# Reading an antibody interface, swap by swap

Our target was a DUF559 domain-containing protein from an unclassified Frondihabitans, possibly just one domain of it. The site was largely helical, with a hydrophobic stretch at Leu66 and Leu67, loop residues including Glu70 and Asp88, and several arginines.

Target sequence: MHAVKHLPFEEAVAVLDWACHTRRLDEVDLHRLCARLPKPLRRIAEWVDRDCESVLESIVRTRLRLLGYEVVSQVPVDTVRSIDLVVDGVLGLELDGRAYHESSFESDREKDLAIVLEGRSAMRVSYGMVRRDWPRVEQGIAAAVAMHRGHRRASGMPERHRRLQTP

Starting antibody Fv: VH: QVQLQQSGAELARPGASVKLSCKATGYTFDIYMLQWVKQRPGQGMEWIGAITLLLDTTRYTQKFKGKATLTADKSSSTAFMQLRSLASEDSAVYYCARTTHLDGGLGYEYWGQGTTLTVSS VL: QAVVTQESALTTSPGETVTLTCRSSTGPLGEDFRANWVQEKPDHLFTGLIGGNGSRDPGVPARFSGSLIGDKAALTITGAQTEDEAIYFCALKDGLIYVFGGGTKLTVL

The structures and binding effects you will meet all came from computation, not measurement. Binder residues are labelled VH or VL and numbered sequentially along each chain; unlabelled residues belong to the target. A script chose the swaps, and each trial was compared with the best design so far, the reference.

## 1. VH D103P and VL L96D

We began with VH D103P, where the aspartate had grazed Pro167, and VL L96D, where the leucine had packed on Leu67, Gly68 and Tyr69. With both in place, the binder was predicted to outbind the starting design, and it became the reference.

The proline brushed Arg65, and the new aspartate lay against Ala142. The pose shifted, bringing VH Arg59 onto Leu67 while breaking VL salt bridges to Glu70 and Arg153. Proline may have stiffened its loop usefully, but neither swap could be credited alone.

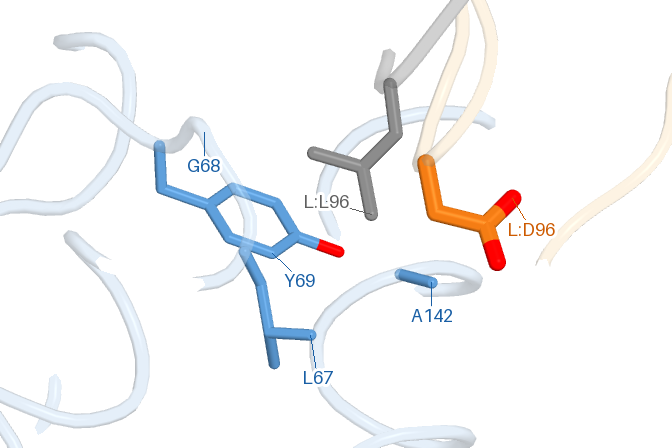
VL L96D is shown near Leu67, Gly68, Tyr69 and Ala142, with the old side chain gray, the new one orange and target residues blue. Only one of the repeated predictions is pictured each time, with dashes for its possible hydrogen bonds; the text goes by what most predictions agree on, which may be fewer bonds.

## 2. VH L55F and VL F33L

VH L55F replaced a leucine nestled against Arg63, Leu66 and Leu67, and VL F33L a phenylalanine that skimmed Arg149. The predicted outcome for target engagement was a large loss, so the reference stayed.

No reliable pose emerged. An aromatic ring may have fitted the leucine's niche poorly, though the VL swap could also have mattered.

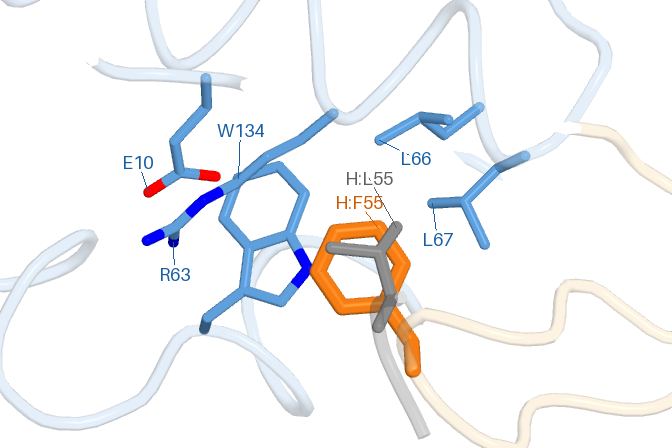
VH L55F is shown with Arg63, Leu66 and Leu67.

## 3. VH L106V

VH L106V shortened a third-loop leucine that rested on Gly68. The valine form was predicted to grip the target more tightly and became the reference.

Valine rested on Gly68 too, so the contacts did not explain the gain. Perhaps a compact side chain sat more easily against the exposed backbone of a glycine.

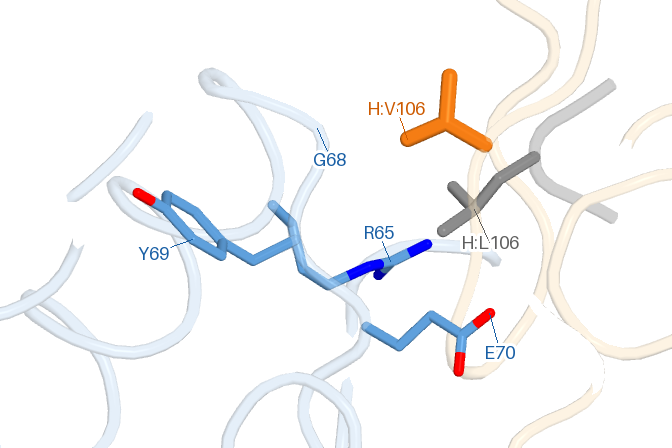
VH L106V is shown beside Arg65, Gly68, Tyr69 and Glu70.

## 4. VH L55R and VL T26N

VH L55R changed the leucine on Arg63, Leu66 and Leu67, while VL T26N changed a threonine lying against Arg153. With these swaps, the modelled binder fell far short of the reference, and both were dropped.

The complex could not be placed with confidence. Arginine would have brought positive charge to a greasy patch beside Arg63, a plausible problem, although its effect was not isolated.

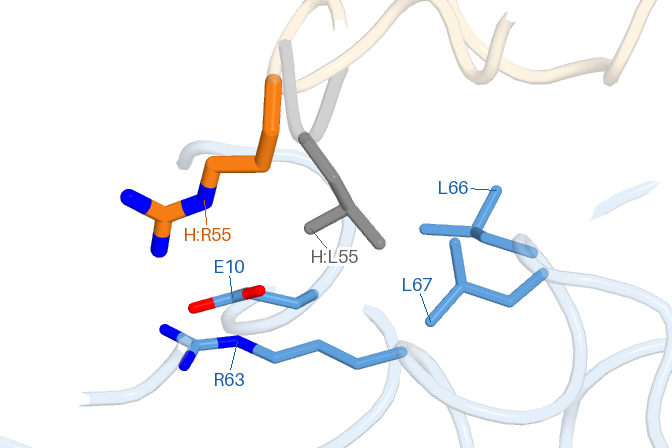
VH L55R is laid onto the reference pose near Arg63, Leu66 and Leu67.

## 5. VL T26N and VL G95E

Here VL T26N, at the Arg153 contact, came with VL G95E, whose glycine had lightly touched Tyr69, Asp88, Ala142, Val145 and Ala146. The computed result was a large loss of engagement, and neither was kept.

The asparagine still met Arg153, and the glutamate packed on Ala146. The pose moved, and VL Arg34 lost its packing and backbone hydrogen bond with Asp88. A charged side chain may have crowded the glycine's close quarters, but the asparagine could not be cleared.

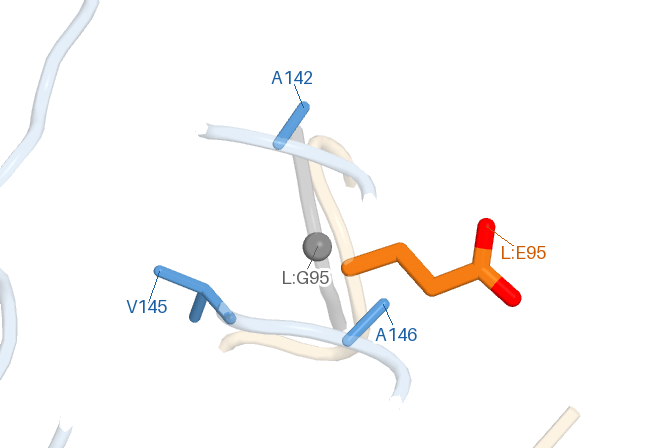
VL G95E is shown with Ala142, Val145 and Ala146.

## 6. VL K93D

VL K93D reversed the charge of a lysine that packed on Tyr69 and formed a salt bridge with Asp88. This form was predicted to grip far less tightly and was set aside.

It yielded no dependable pose. The likely reason was that an attraction had become a repulsion, with one carboxylate facing another.

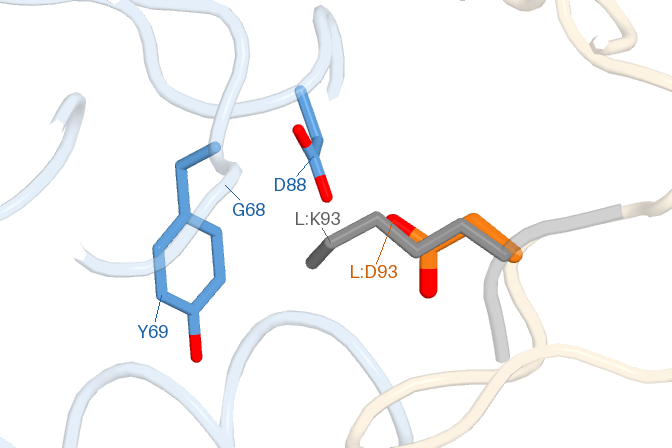
VL K93D is laid onto the reference pose near Gly68, Tyr69 and Asp88.

## 7. VH M33Q and VL N53K

VH M33Q replaced a methionine barely reaching Leu66, Leu67 and Gly68, and VL N53K an asparagine barely reaching Glu70. With the pair in place, the binder was predicted to outbind the reference and took over that role.

The glutamine hydrogen-bonded to the Leu67 backbone, while the lysine found no steady partner. As the pose shifted, VH Phe29 settled on Phe9 and Pro40, and VH Ile31 on Trp47, although VH Thr52 and VH Arg59 lost hydrogen bonds to the target backbone. The amide's bond and the new packing may have helped, but credit belonged to the pair.

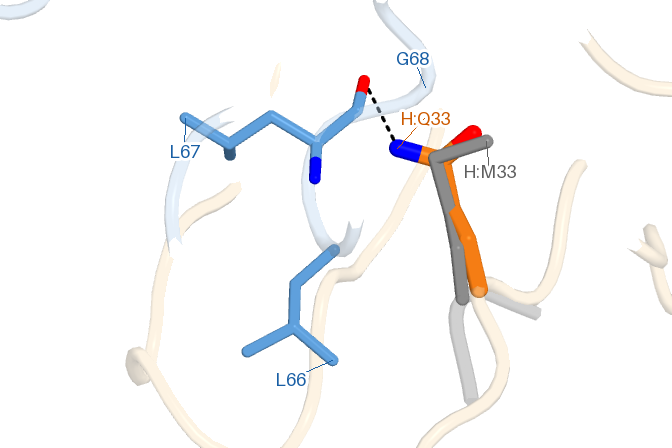
VH M33Q is shown with Leu66, Leu67 and Gly68.

## 8. VL D96L

VL D96L restored the original leucine in place of the aspartate on Ala142. Predicted engagement was essentially unchanged, so the aspartate stayed.

Leucine returned to Leu67, Gly68 and Tyr69. Hydrogen bonds appeared elsewhere, while VL Arg34 lost a salt bridge to Glu70 that it had since regained. These changes may have cancelled, leaving either residue acceptable.

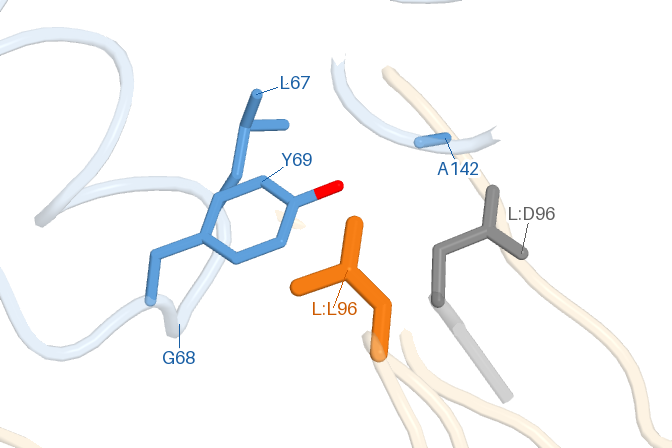
VL D96L is shown with Leu67, Gly68, Tyr69 and Ala142.

## 9. VH L55R and VL R34E

VH L55R again altered the leucine on Arg63, Leu66 and Leu67, now alongside VL R34E, whose arginine bridged Glu70 and Asp88. The modelled grip was far weaker, and we kept the reference.

No convincing pose was found. Either swap might have sufficed, since one put charge on a hydrophobic patch and the other set an acid against acids.

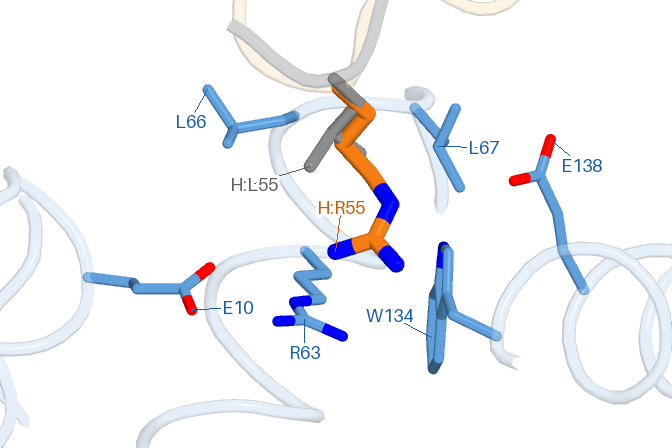
VH L55R is laid onto the reference pose near Arg63, Leu66, Leu67 and Trp134.

## 10. VH F29R

VH F29R exchanged a ring that packed on Phe9, Pro40 and Leu41. With arginine there, the binder was predicted to roughly match the reference, which stayed.

Arginine retained only the Pro40 packing and came close to the like-charged Arg43. The ring's wider contacts were apparently dispensable.

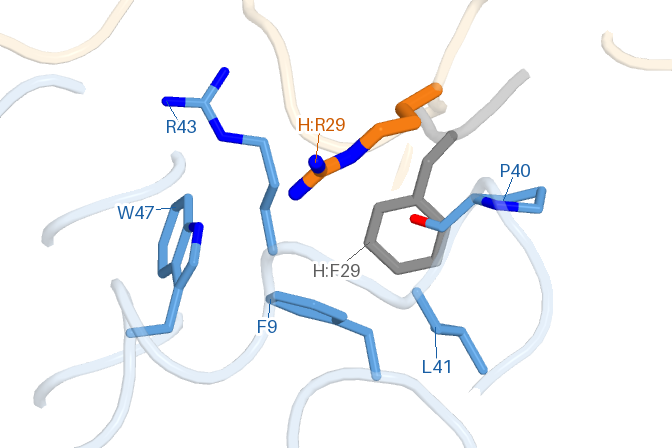
VH F29R is shown with Phe9, Pro40, Leu41 and Arg43.

## 11. VH L55S

VH L55S, on its own, put a small polar residue where leucine met Arg63, Leu66 and Leu67. The predicted outcome was a large loss, and the leucine was retained.

There was no trustworthy pose, and this time only one swap was responsible. Taken with the phenylalanine and arginine variants, it suggested that the patch needed both leucine's hydrophobicity and its shape.

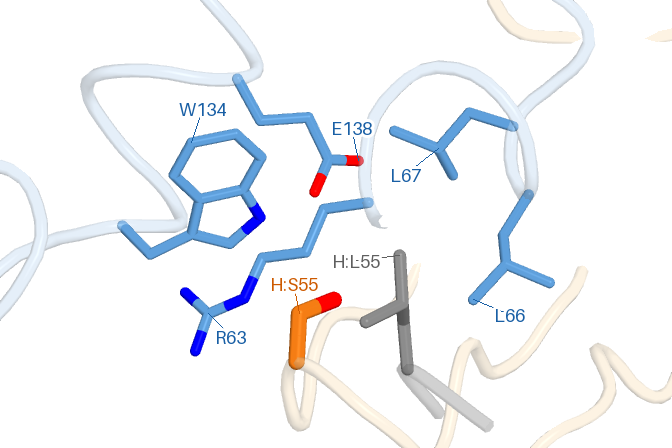
VH L55S is shown with Arg63, Leu66, Leu67 and Trp134.

## 12. VH T57I

VH T57I made a threonine lying on Leu67 more hydrophobic. This form was expected to grip about as tightly, so the reference held.

Isoleucine kept that contact, while VH Phe29 slipped off Phe9 and Pro40, and VH Ile31 off Trp47. Extra hydrocarbon here seemed to bring no net benefit.

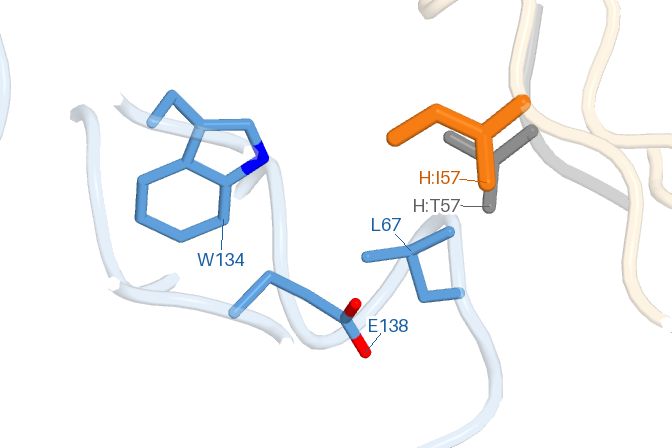
VH T57I is shown with Leu67, Trp134 and Glu138.

## 13. VH L54V and VH R59H

VH L54V trimmed a leucine touching Phe9 and Leu66, and VH R59H replaced an arginine salt-bridged to Glu138. With both, the modelled binder stood about level with the reference and was not adopted.

Valine reached only Leu66, and histidine made no lasting contact. The salt bridge may have been worth little because water competed for its charges.

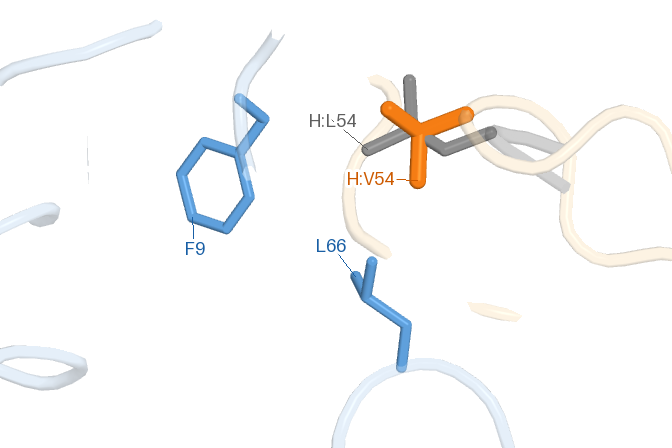
VH L54V is shown with Phe9 and Leu66.

## 14. VL P28A

VL P28A changed a proline that just brushed Arg152. The computed outcome was no real change, and the proline stayed.

Alanine brushed Arg152 in the same way, as you might expect at the fringe of an interface.

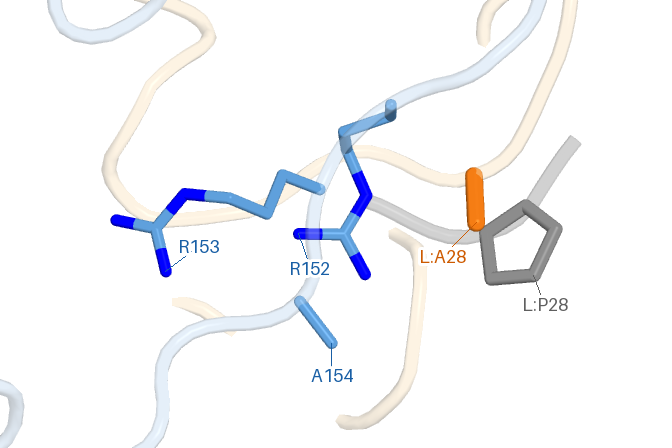
VL P28A is shown with Arg152, Arg153 and Ala154.

## 15. VH G105S

VH G105S added a side chain to a third-loop glycine that grazed Glu70. The serine form was predicted to hold the target far less tightly and was discarded.

Yet serine packed on Glu70 and hydrogen-bonded to it. VH Phe29 and VH Ile31 lost packing, but the same loss had been tolerated in trial 12, so the contacts gave no full explanation. The loop may have needed a backbone shape that glycine adopts more easily.

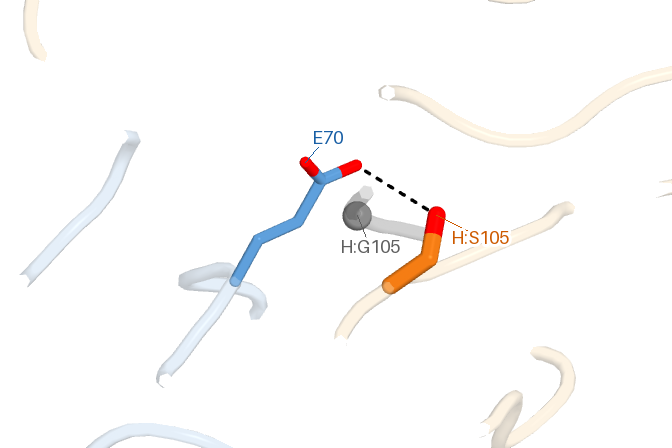
VH G105S is shown with Glu70.

## 16. VH I31Q and VH R59H

VH I31Q replaced an isoleucine on Phe9 and Trp47, and VH R59H replaced the arginine paired with Glu138. With these in place, the binder was predicted to perform about like the reference, which remained.

Glutamine hydrogen-bonded to the Pro40 backbone, histidine again had no steady contact, and the pose shifted. The new bond may have offset the lost packing.

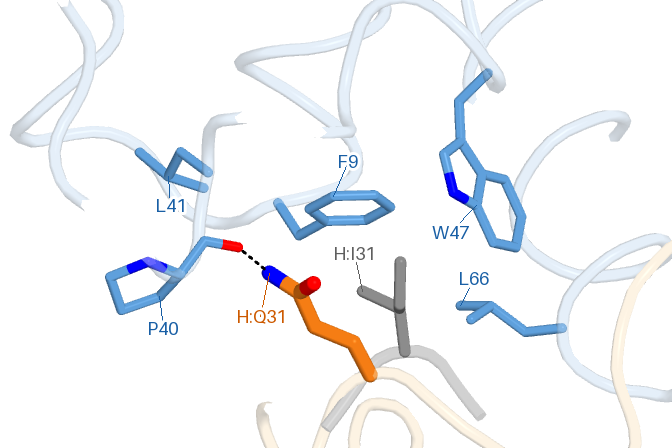
VH I31Q is shown with Phe9, Pro40 and Trp47.

## What this target wanted

The best design came from trial 7 and carried VH M33Q, D103P and L106V with VL N53K and L96D. Its interface was modelled confidently, and it was predicted to bind far better than the start.

Final design: VH: QVQLQQSGAELARPGASVKLSCKATGYTFDIYQLQWVKQRPGQGMEWIGAITLLLDTTRYTQKFKGKATLTADKSSSTAFMQLRSLASEDSAVYYCARTTHLPGGVGYEYWGQGTTLTVSS VL: QAVVTQESALTTSPGETVTLTCRSSTGPLGEDFRANWVQEKPDHLFTGLIGGKGSRDPGVPARFSGSLIGDKAALTITGAQTEDEAIYFCALKDGDIYVFGGGTKLTVL

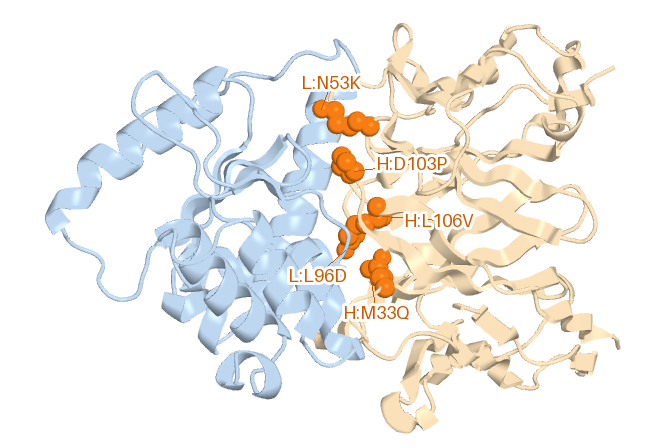
The final complex is shown with the target pale blue, the binder pale orange and side chains that differ from the start as orange spheres.

The predictions favored two anchors: VH Leu55, a medium-sized aliphatic residue on Arg63, Leu66 and Leu67, and VL Lys93, a positive charge against Asp88. VL Arg34 probably supported the second by bridging Glu70 and Asp88, though it was never changed alone. They also favored compact residues in the third VH loop, glycine at 105 and valine at 106. Glutamine at VH 33, bonding to the Leu67 backbone, and proline at VH 103 each helped only as part of a tested pair.

There appeared to be more freedom at VH 29, 31, 54, 57 and 59 and at VL 28 and 96. The predictions argued against serine at VH 55 or 105 and against an acid facing Asp88, and, less firmly, against bulky or charged residues at VH 55 and VL 95. Above all, they favored keeping the hydrophobic fit and the charge pairing intact over adding a contact for its own sake.